Substitutions in a minibinder against an Aha1-like domain

The target is an Activator of Hsp90 ATPase homologue 1/2-like C-terminal domain-containing protein from the Terrabacteria group. Its site combines strands, loops and a helical face, where methionine, leucine and aromatic side chains lie among polar groups and exposed backbone.

Target sequence, possibly one domain of the protein: MSVKIVENNIIFTREFKATAEQIFKAYTDQNLFEKWFHPQGATTEVYESDVQTGGNAFFAIRAPQGTSYTVTQYTEVIQPTLIDYNDYFADKDGNIDQKMAGMHNTIHIEDNDNGVAKLTSVAVLPDPKAAQQLLDMGVEEGMNSTFDNLETLLETL

Starting minibinder, 63 residues: MTALEKAKEAFEVLKELPEFFSPLVVWYILDRLIKDSKEASDEDKEKIKELIKEAYELYIEPD

Backbone model:
């Protein structure tokens, strides 16, 4: 896994022993998504999932300390190469917190010739300083933890 | 910087820029604060734990 900042973007790159279709399925099938899309030590429960351009998802991340609720709005989804979305804080009923602008993320997935796929995650922050602050506060370690869950899931497919 | 100074800075970022964070990212930051608090001096551990408690109250709903 590598991480870098380009202008106001944090760019994470990681390879998986899987196809782009398998990685795409792990993002878009709610039963698979629940198994991996959380920090290590937490669980995810999906209430609604419509992963397509203009669709939404609604899910909780649960840990001993409490629960957070996410509404995801999908701005562009192209199977199996692109998932572009905004994640928002929501309440337990799925109401987006209107004080929050949300976090814009783009997922690029491309097959390599050797049965390996490359995932590139681009997170957009307001400016380069905000991107660096976020990276300094443990986001790389957290992303690695979540993508380790994905790696484990992909081994079972 | 000391672990306490890092924790105070992270907490200020959480208060000033939350509109651009996702719930997942906030969990990452909270997990890192907990991990770093274990490496702090005994005096500073209690101060960092109070900051972490405040951060949880802002973003994480109790069950």
């Amino acid at each position: 896994m590598s991480v870098k900042i380009v202008e106001n973007n944090i760019i994470f790159t990681r390879e998986f022993k899987a196809t782009a279709e398998q990685i795409f399925k792990a993002y878009t099938d709610q039963n698979l998504f629940e198994k991996w899309f959380h920090p290590q030590g937490a669980t995810t429960e999906v209430y609604e999932s419509d992963v397509q351009t203009g669709g939404n998802a609604f899910f909780a991340i649960r840990a001993p300390q409490g629960t957070s609720y996410t509404v995801t709005q999908y701005t562009e989804v192209i199977q199996p190469t692109l998932i572009d979305y905004n994640d928002y804080f929501a309440d337990k009923d799925g109401n987006i917190d209107q004080k929050m602008a949300g976090m814009h993320n783009t997922i690029h997935i491309e097959d390599n010739d050797n049965g390996v796929a490359k995932l590139t995650s681009v997170a957009v922050l307001p400016d380069p300083k905000a991107a660096q602050q976020l990276l300094d506060m443990g986001v790389e370690e957290g992303m690695n933890s979540t993508f380790d869950n994905l790696e484990t899931l992909l081994e079972t497919l | 910087m000391t672990a306490l100074e890092k924790a105070k800075e992270a907490f200020e970022v959480l208060k000033e820029l939350p509109e651009f964070f996702s719930p997942l990212v906030v969990w990452y930051i909270l997990d890192r604060l907990i991990k770093d608090s274990k490496e702090a001096s005994d005096e500073d551990k209690e101060k960092i734990k109070e900051l972490i408690k405040e951060a949880y109250e802002l973003y994480i709903e109790p069950d």

All structures and binding outcomes described here are computed, not measured.

The binder's second helix supplies the middle of the interface, with Trp27 against the target's strands and Tyr28 against its helical face. The preceding loop and the C-terminal tail form backbone hydrogen bonds with the target. Each variant is made from and compared with the template, the best design so far, which is initially the starting sequence.

The variant with W27F and I29H is a far poorer predicted binder. In the template, Trp27 lies against target Pro39, Ile61 and Ala63 and hydrogen bonds to Ser68, while binder Ile29 touches target Met137. Phenylalanine cannot form that hydrogen bond, and histidine brings polarity to a nonpolar contact. Either could matter, but the variant cannot be placed reliably on the target, so its contacts are unknown.

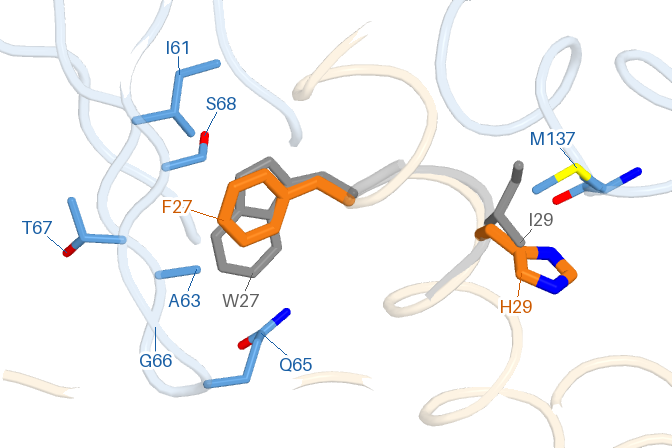
W27F and I29H, with old side chains in gray, new ones in orange and target residues, including Ile61, Ser68 and Met137, in blue. In every panel, a dashed line is a polar contact in that particular model; the text goes by what most predictions agree on, which may be fewer bonds.

Combining S22L with D63T gives a poorer predicted binder. Leu22 keeps the serine's contact with target Met103 and adds Asp87, but neighbouring binder Pro23 trades target Thr70 and Tyr88 for Ser68. In the tail, Thr63 bonds to the backbone of target Pro64 and gives up the aspartate's contacts with Gly66 and Thr67. Extra bulk just before the second helix may disturb its seating, although the tail could equally be responsible.

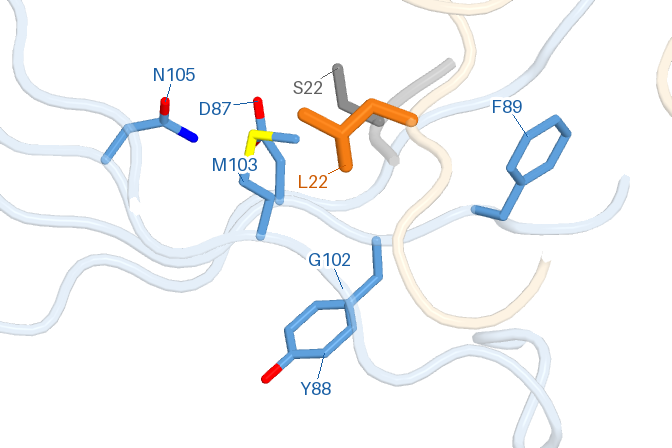
S22L beside target Asp87, Tyr88 and Met103.

With F20Y and Y28L, predicted binding is essentially unchanged. Tyr20 meets target Ala101 and Pro126 as phenylalanine does. Leu28 retains target Pro39, Gly142 and Met143 but loses Val139 and the hydrogen bond to Thr146, suggesting that nonpolar contact can suffice in this setting. Neither substitution is kept.

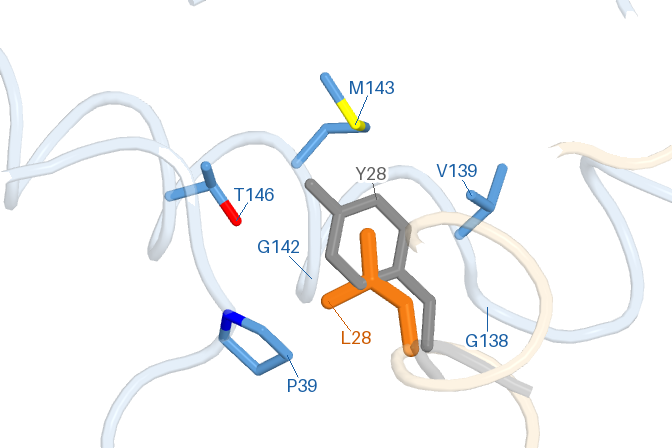
Y28L among target Pro39, Gly142, Met143 and Thr146.

R32W with I34T makes neither a better nor a poorer predicted binder, and the template stands. Trp32 touches target Met137 and Gly138 just as arginine does, so the large ring finds no new partner. Binder Ile34 only grazes target Gln65, and Thr34 has no lasting contact.

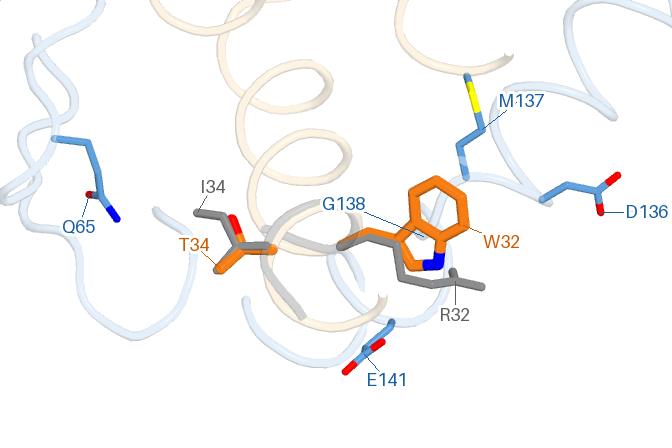
R32W and I34T with target Gln65, Met137 and Gly138.

A poorer predicted binder results from S22H and W27H. His22 adds a hydrogen bond to target Asp87. His27 preserves the bond to target Ser68 and the contact with Ile61, but its smaller ring no longer reaches Pro39, Ala63, Gly66 or Thr67, which suggests that the breadth of tryptophan matters. Binder Pro23 also leaves target Thr70 and Tyr88, as in the Leu22 variant, so a larger residue at position 22 may share the blame.

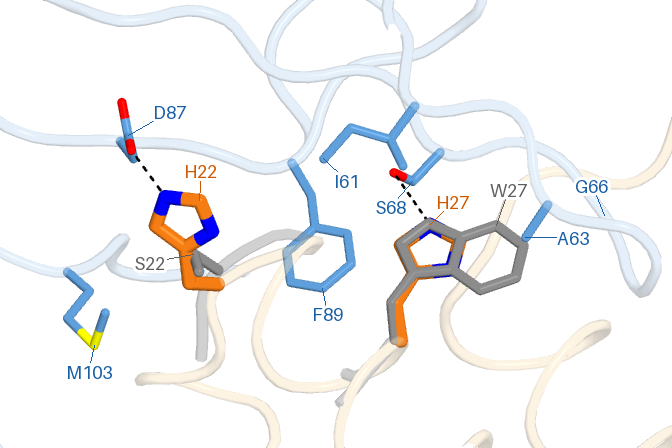
W27H and S22H near target Ile61, Ser68, Asp87 and Met103.

The F20Y and Y28W variant is about as good a predicted binder as the template and is not carried forward. Tyr20 again keeps the phenylalanine's partners. Trp28 loses target Pro39 but lies along Val139, Gly142 and Met143, hydrogen bonding to Thr146 and the Gly142 backbone. Another aromatic hydrogen bond donor thus appears to fit here, without evident gain.

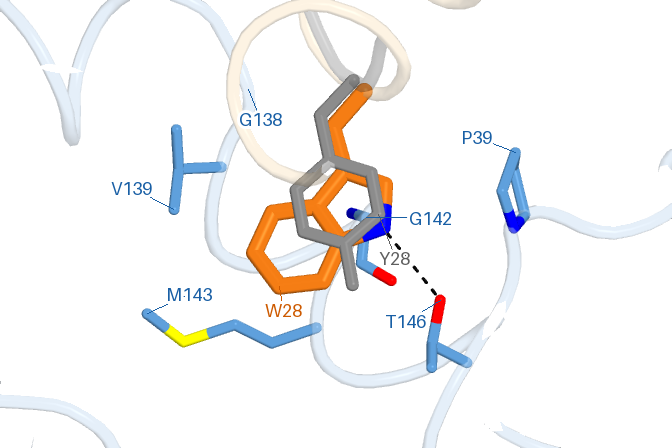
Y28W against target Val139, Gly142, Met143 and Thr146.

F20V together with Y56Q yields a comparable predicted binder, leaving the template in place. The smaller Val20 holds target Pro126 but loses Ala101, while Gln56 in the third helix touches target Gln65 as tyrosine does. Binder Trp27 and Ile34 also gain contact with that glutamine. Neither substituted position seems to require an aromatic ring.

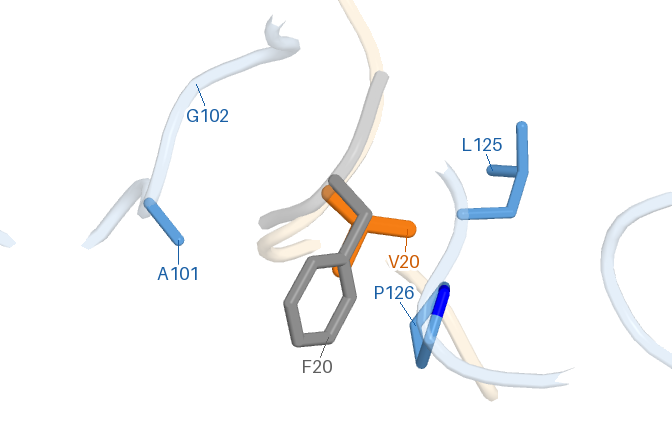
F20V near target Ala101 and Pro126.

Introducing F21R and L24K makes the design a poorer predicted binder. Position 21 moves from target Leu134 to Met100. Lys24 keeps target Phe37 but exchanges the leucine's contacts with His38, Pro39 and Ile61 for hydrogen bonds to Tyr85, Asp87 and Asn105. The binder shifts, and its Glu19 loses the backbone pairing with target Ala101 and Gly102. The new polar bonds apparently do not repay the loss of this pairing and the hydrophobic contacts.

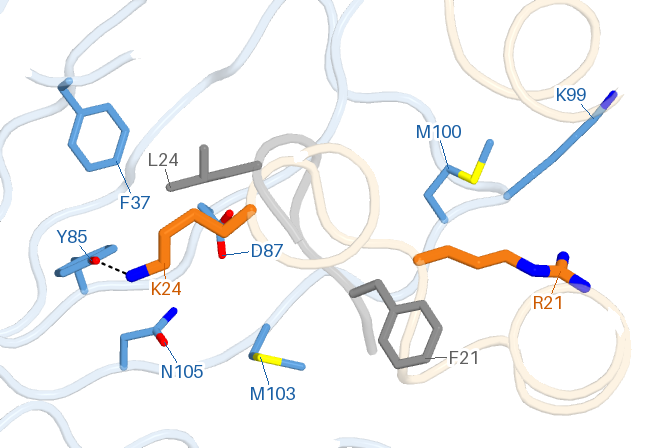
L24K and F21R with target Phe37, Tyr85, Met100 and Asn105.

The variant with A10T and D63N is a better predicted binder. In the first helix, Thr10 rests against target Met137, which alanine scarcely reaches. Asn63 keeps the aspartate's contact with target Gly66 and bond to Thr67, and adds hydrogen bonds to the backbone of target Ala63 and Pro64. An amide can donate to backbone carbonyls where a carboxylate cannot, a plausible advantage, though either substitution may contribute. Both enter the template.

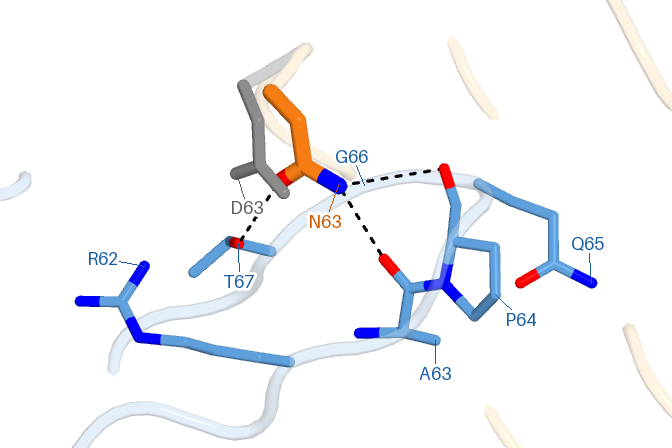
D63N beside target Ala63, Pro64, Gly66 and Thr67.

Adding F20Y and I60W gives a better predicted binder than this updated template. Tyr20 meets target Leu125, Pro126 and Ala130, the same partners Phe20 now has. Trp60 retains the isoleucine's contacts with target Gly66 and Thr67 and extends to Ser68 and Phe89, although binder Pro23 and Leu24 lose some contacts nearby. Wider coverage of the strands by the indole is the likelier cause, but no variant isolates it. Both substitutions are carried forward.

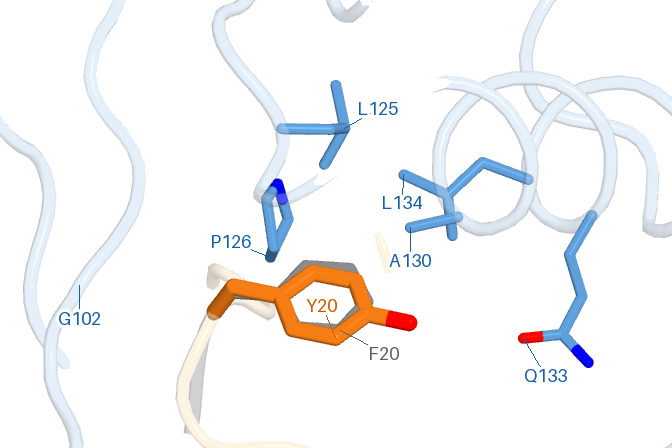
F20Y against target Leu125, Pro126 and Ala130.

V13F paired with I29L produces a poorer predicted binder. Phe13 still touches target Gln133 and Met137, and Leu29 still touches that methionine. Elsewhere, binder Trp27 loses target Gly66 and binder Arg32 loses target Gly138, while other contacts form. Altered shapes around target Met137 may fit less well, but the contacts offer no clear explanation.

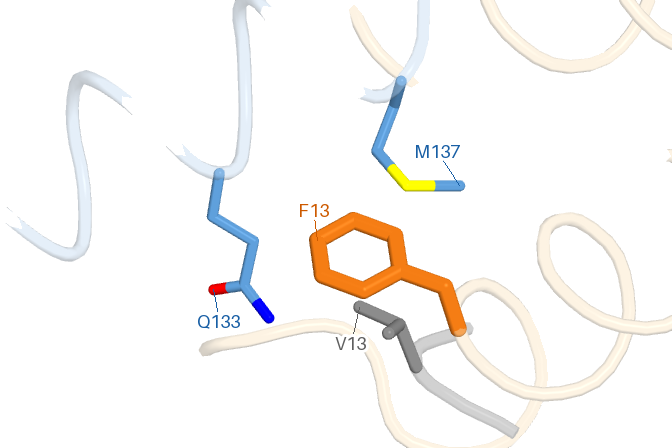
V13F beside target Gln133 and Met137.

With E19Q and Y28L, the design is a much poorer predicted binder. Gln19 preserves the backbone pairing with target Ala101 and Gly102 and adds contact with Met100. Leu28 gains target Pro39 but loses Val139 and the bond to Thr146. Because Y28L is tolerated alongside F20Y in the starting design, the missing bond is not a sufficient explanation. The charge removed at position 19 or the changed template may also matter.

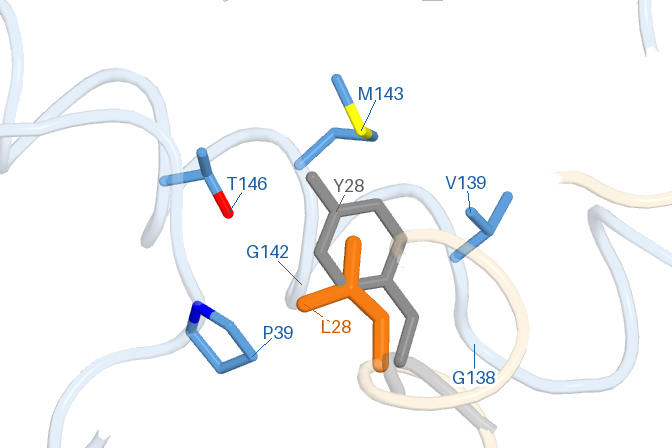
Y28L with target Pro39, Val139, Met143 and Thr146.

D31N and R32F leave predicted binding about level and are not adopted. Position 31 only brushes the target near Pro39, whether as acid or amide. Phe32 maintains contact with target Met137 and Gly138 but lacks the salt bridge that Arg32 makes to target Glu141 in this template. That bridge appears dispensable, perhaps because binder Lys35 also engages the glutamate.

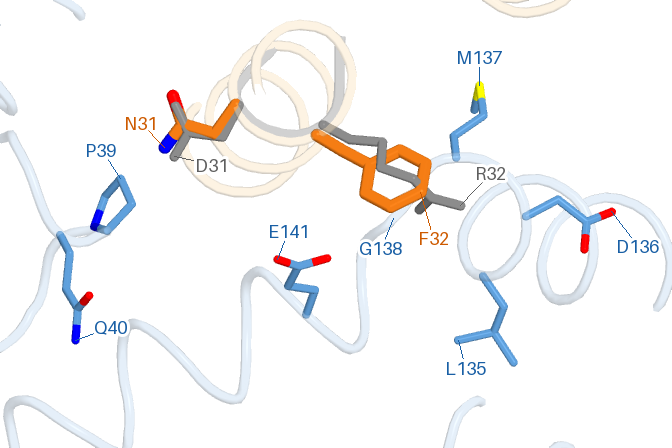
R32F and D31N near target Pro39, Met137, Gly138 and Glu141.

A far poorer predicted binder comes from V13D with I29V. Asp13 hardly reaches target Gln133 and Met137, both of which valine contacts, while the shortened Val29 still meets the methionine. Binder Thr10 also loses target Met137, and binder Tyr59 loses target Phe89. A carboxylate is probably ill suited to the nonpolar cluster around the methionine, though its effect cannot be separated from that of I29V.

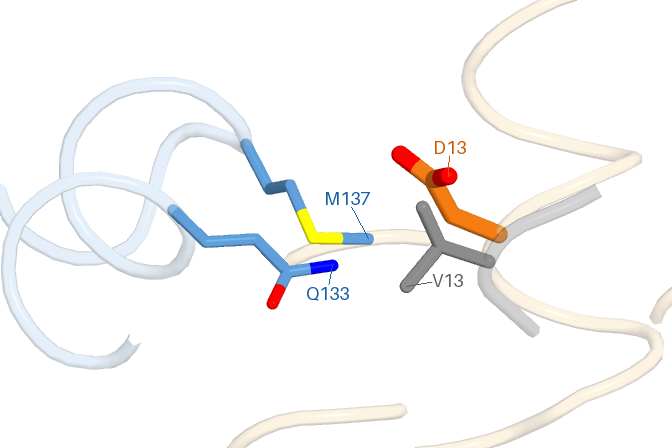
V13D beside target Gln133 and Met137.

The R32K and N63H variant is a poorer predicted binder. Lys32 keeps target Gly138 and the salt bridge to Glu141 but loses Met137. His63 makes no persistent contact, giving up the asparagine's hydrogen bonds to target Ala63, Pro64 and Thr67. Both losses are plausible causes, since the tolerated tryptophan and phenylalanine at position 32 each retain the methionine contact.

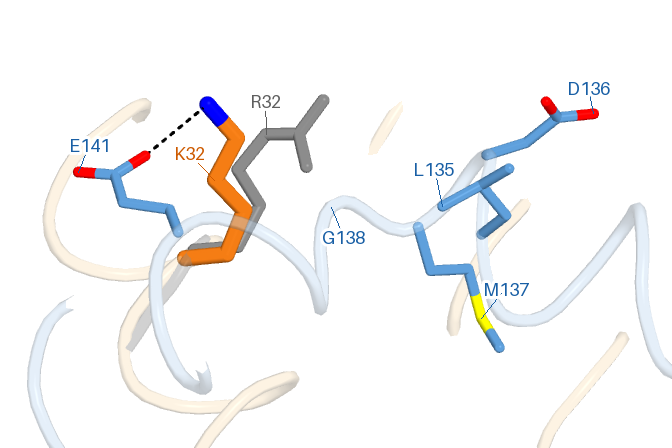
R32K with target Met137, Gly138 and Glu141.

E19V combined with Y28V makes a much poorer predicted binder. Val19 keeps the backbone pairing and touches target Met100 and Ala101. Val28 reaches only target Gly142, leaving Val139, Met143 and Thr146 without the tyrosine's contacts. A short, branched residue that is also less favorable in helices could explain the drop, but this variant, like the one with Gln19, removes the charge of binder Glu19 as well.

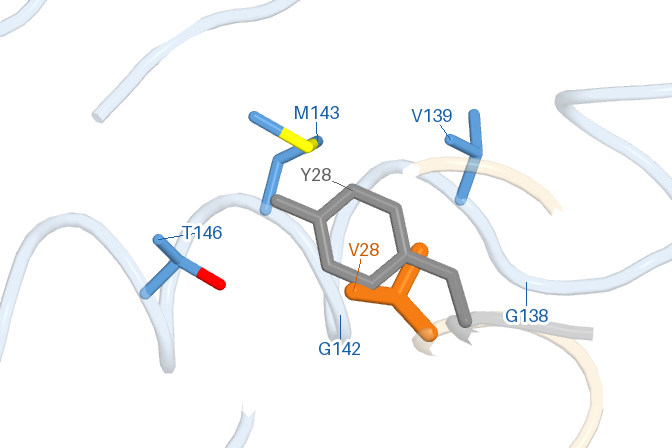
Y28V with target Val139, Gly142, Met143 and Thr146.

V13T and E61D together give a poorer predicted binder. Thr13, similar in shape to valine, retains target Gln133 and Met137 but places a hydroxyl beside them. Asp61 loses the glutamate's backbone pairing with target Thr67 and its contact with Tyr69. The longer side chain may help hold the tail against the strand, although added polarity at position 13 could contribute too.

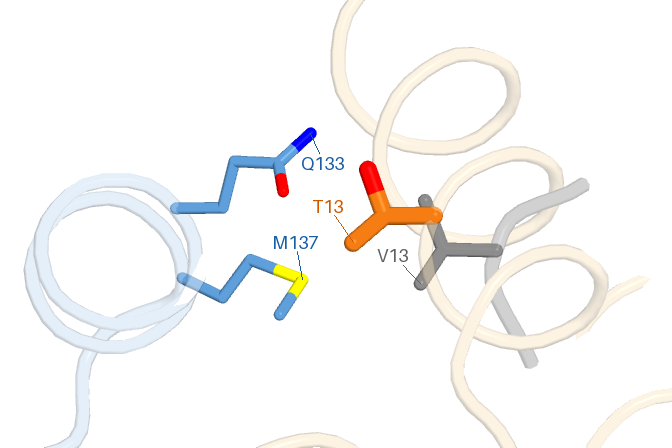
V13T beside target Gln133 and Met137.

The best design overall carries A10T, F20Y, I60W and D63N. It is a better predicted binder than the starting design, and its interface is modelled with confidence.

Final sequence: MTALEKAKETFEVLKELPEYFSPLVVWYILDRLIKDSKEASDEDKEKIKELIKEAYELYWEPN

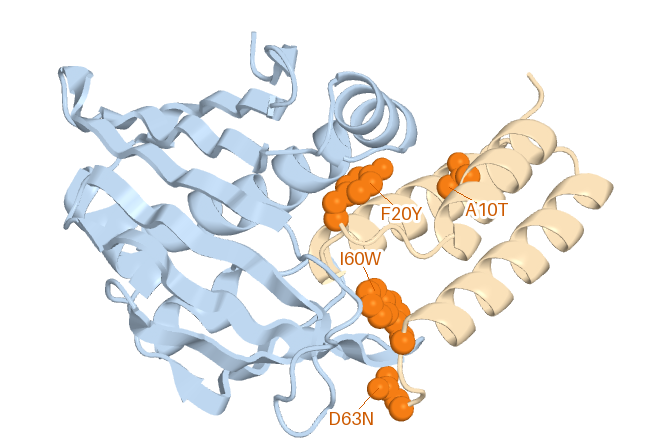
The final complex, with the target in pale blue, the binder in pale orange and side chains that differ from the start as orange spheres.

The predictions favor a largely hydrophobic binder face edged by hydrogen bonds, although paired substitutions leave individual preferences as inferences. On the second helix, they favor leucine at position 24, tryptophan at 27 to cover the strands and bond to target Ser68, and tyrosine or tryptophan at 28 to reach target Thr146. Binder Phe21 covers target Leu134, while binder Thr10, Val13, Ile29 and a large residue at 32 surround target Met137. At the edges, binder Glu19 and Glu61 pair with the target backbone, and the tail is best served by a broad aromatic at 60 and asparagine at 63. Binder positions 20, 31, 34 and 56 appear more permissive. The modelled outcomes argue against charge at 13, 21 or 24, bulk at 22, smaller rings at 27, reshaping 13 and 29 together, shortening Glu61, and replacing Glu19 while shrinking Tyr28.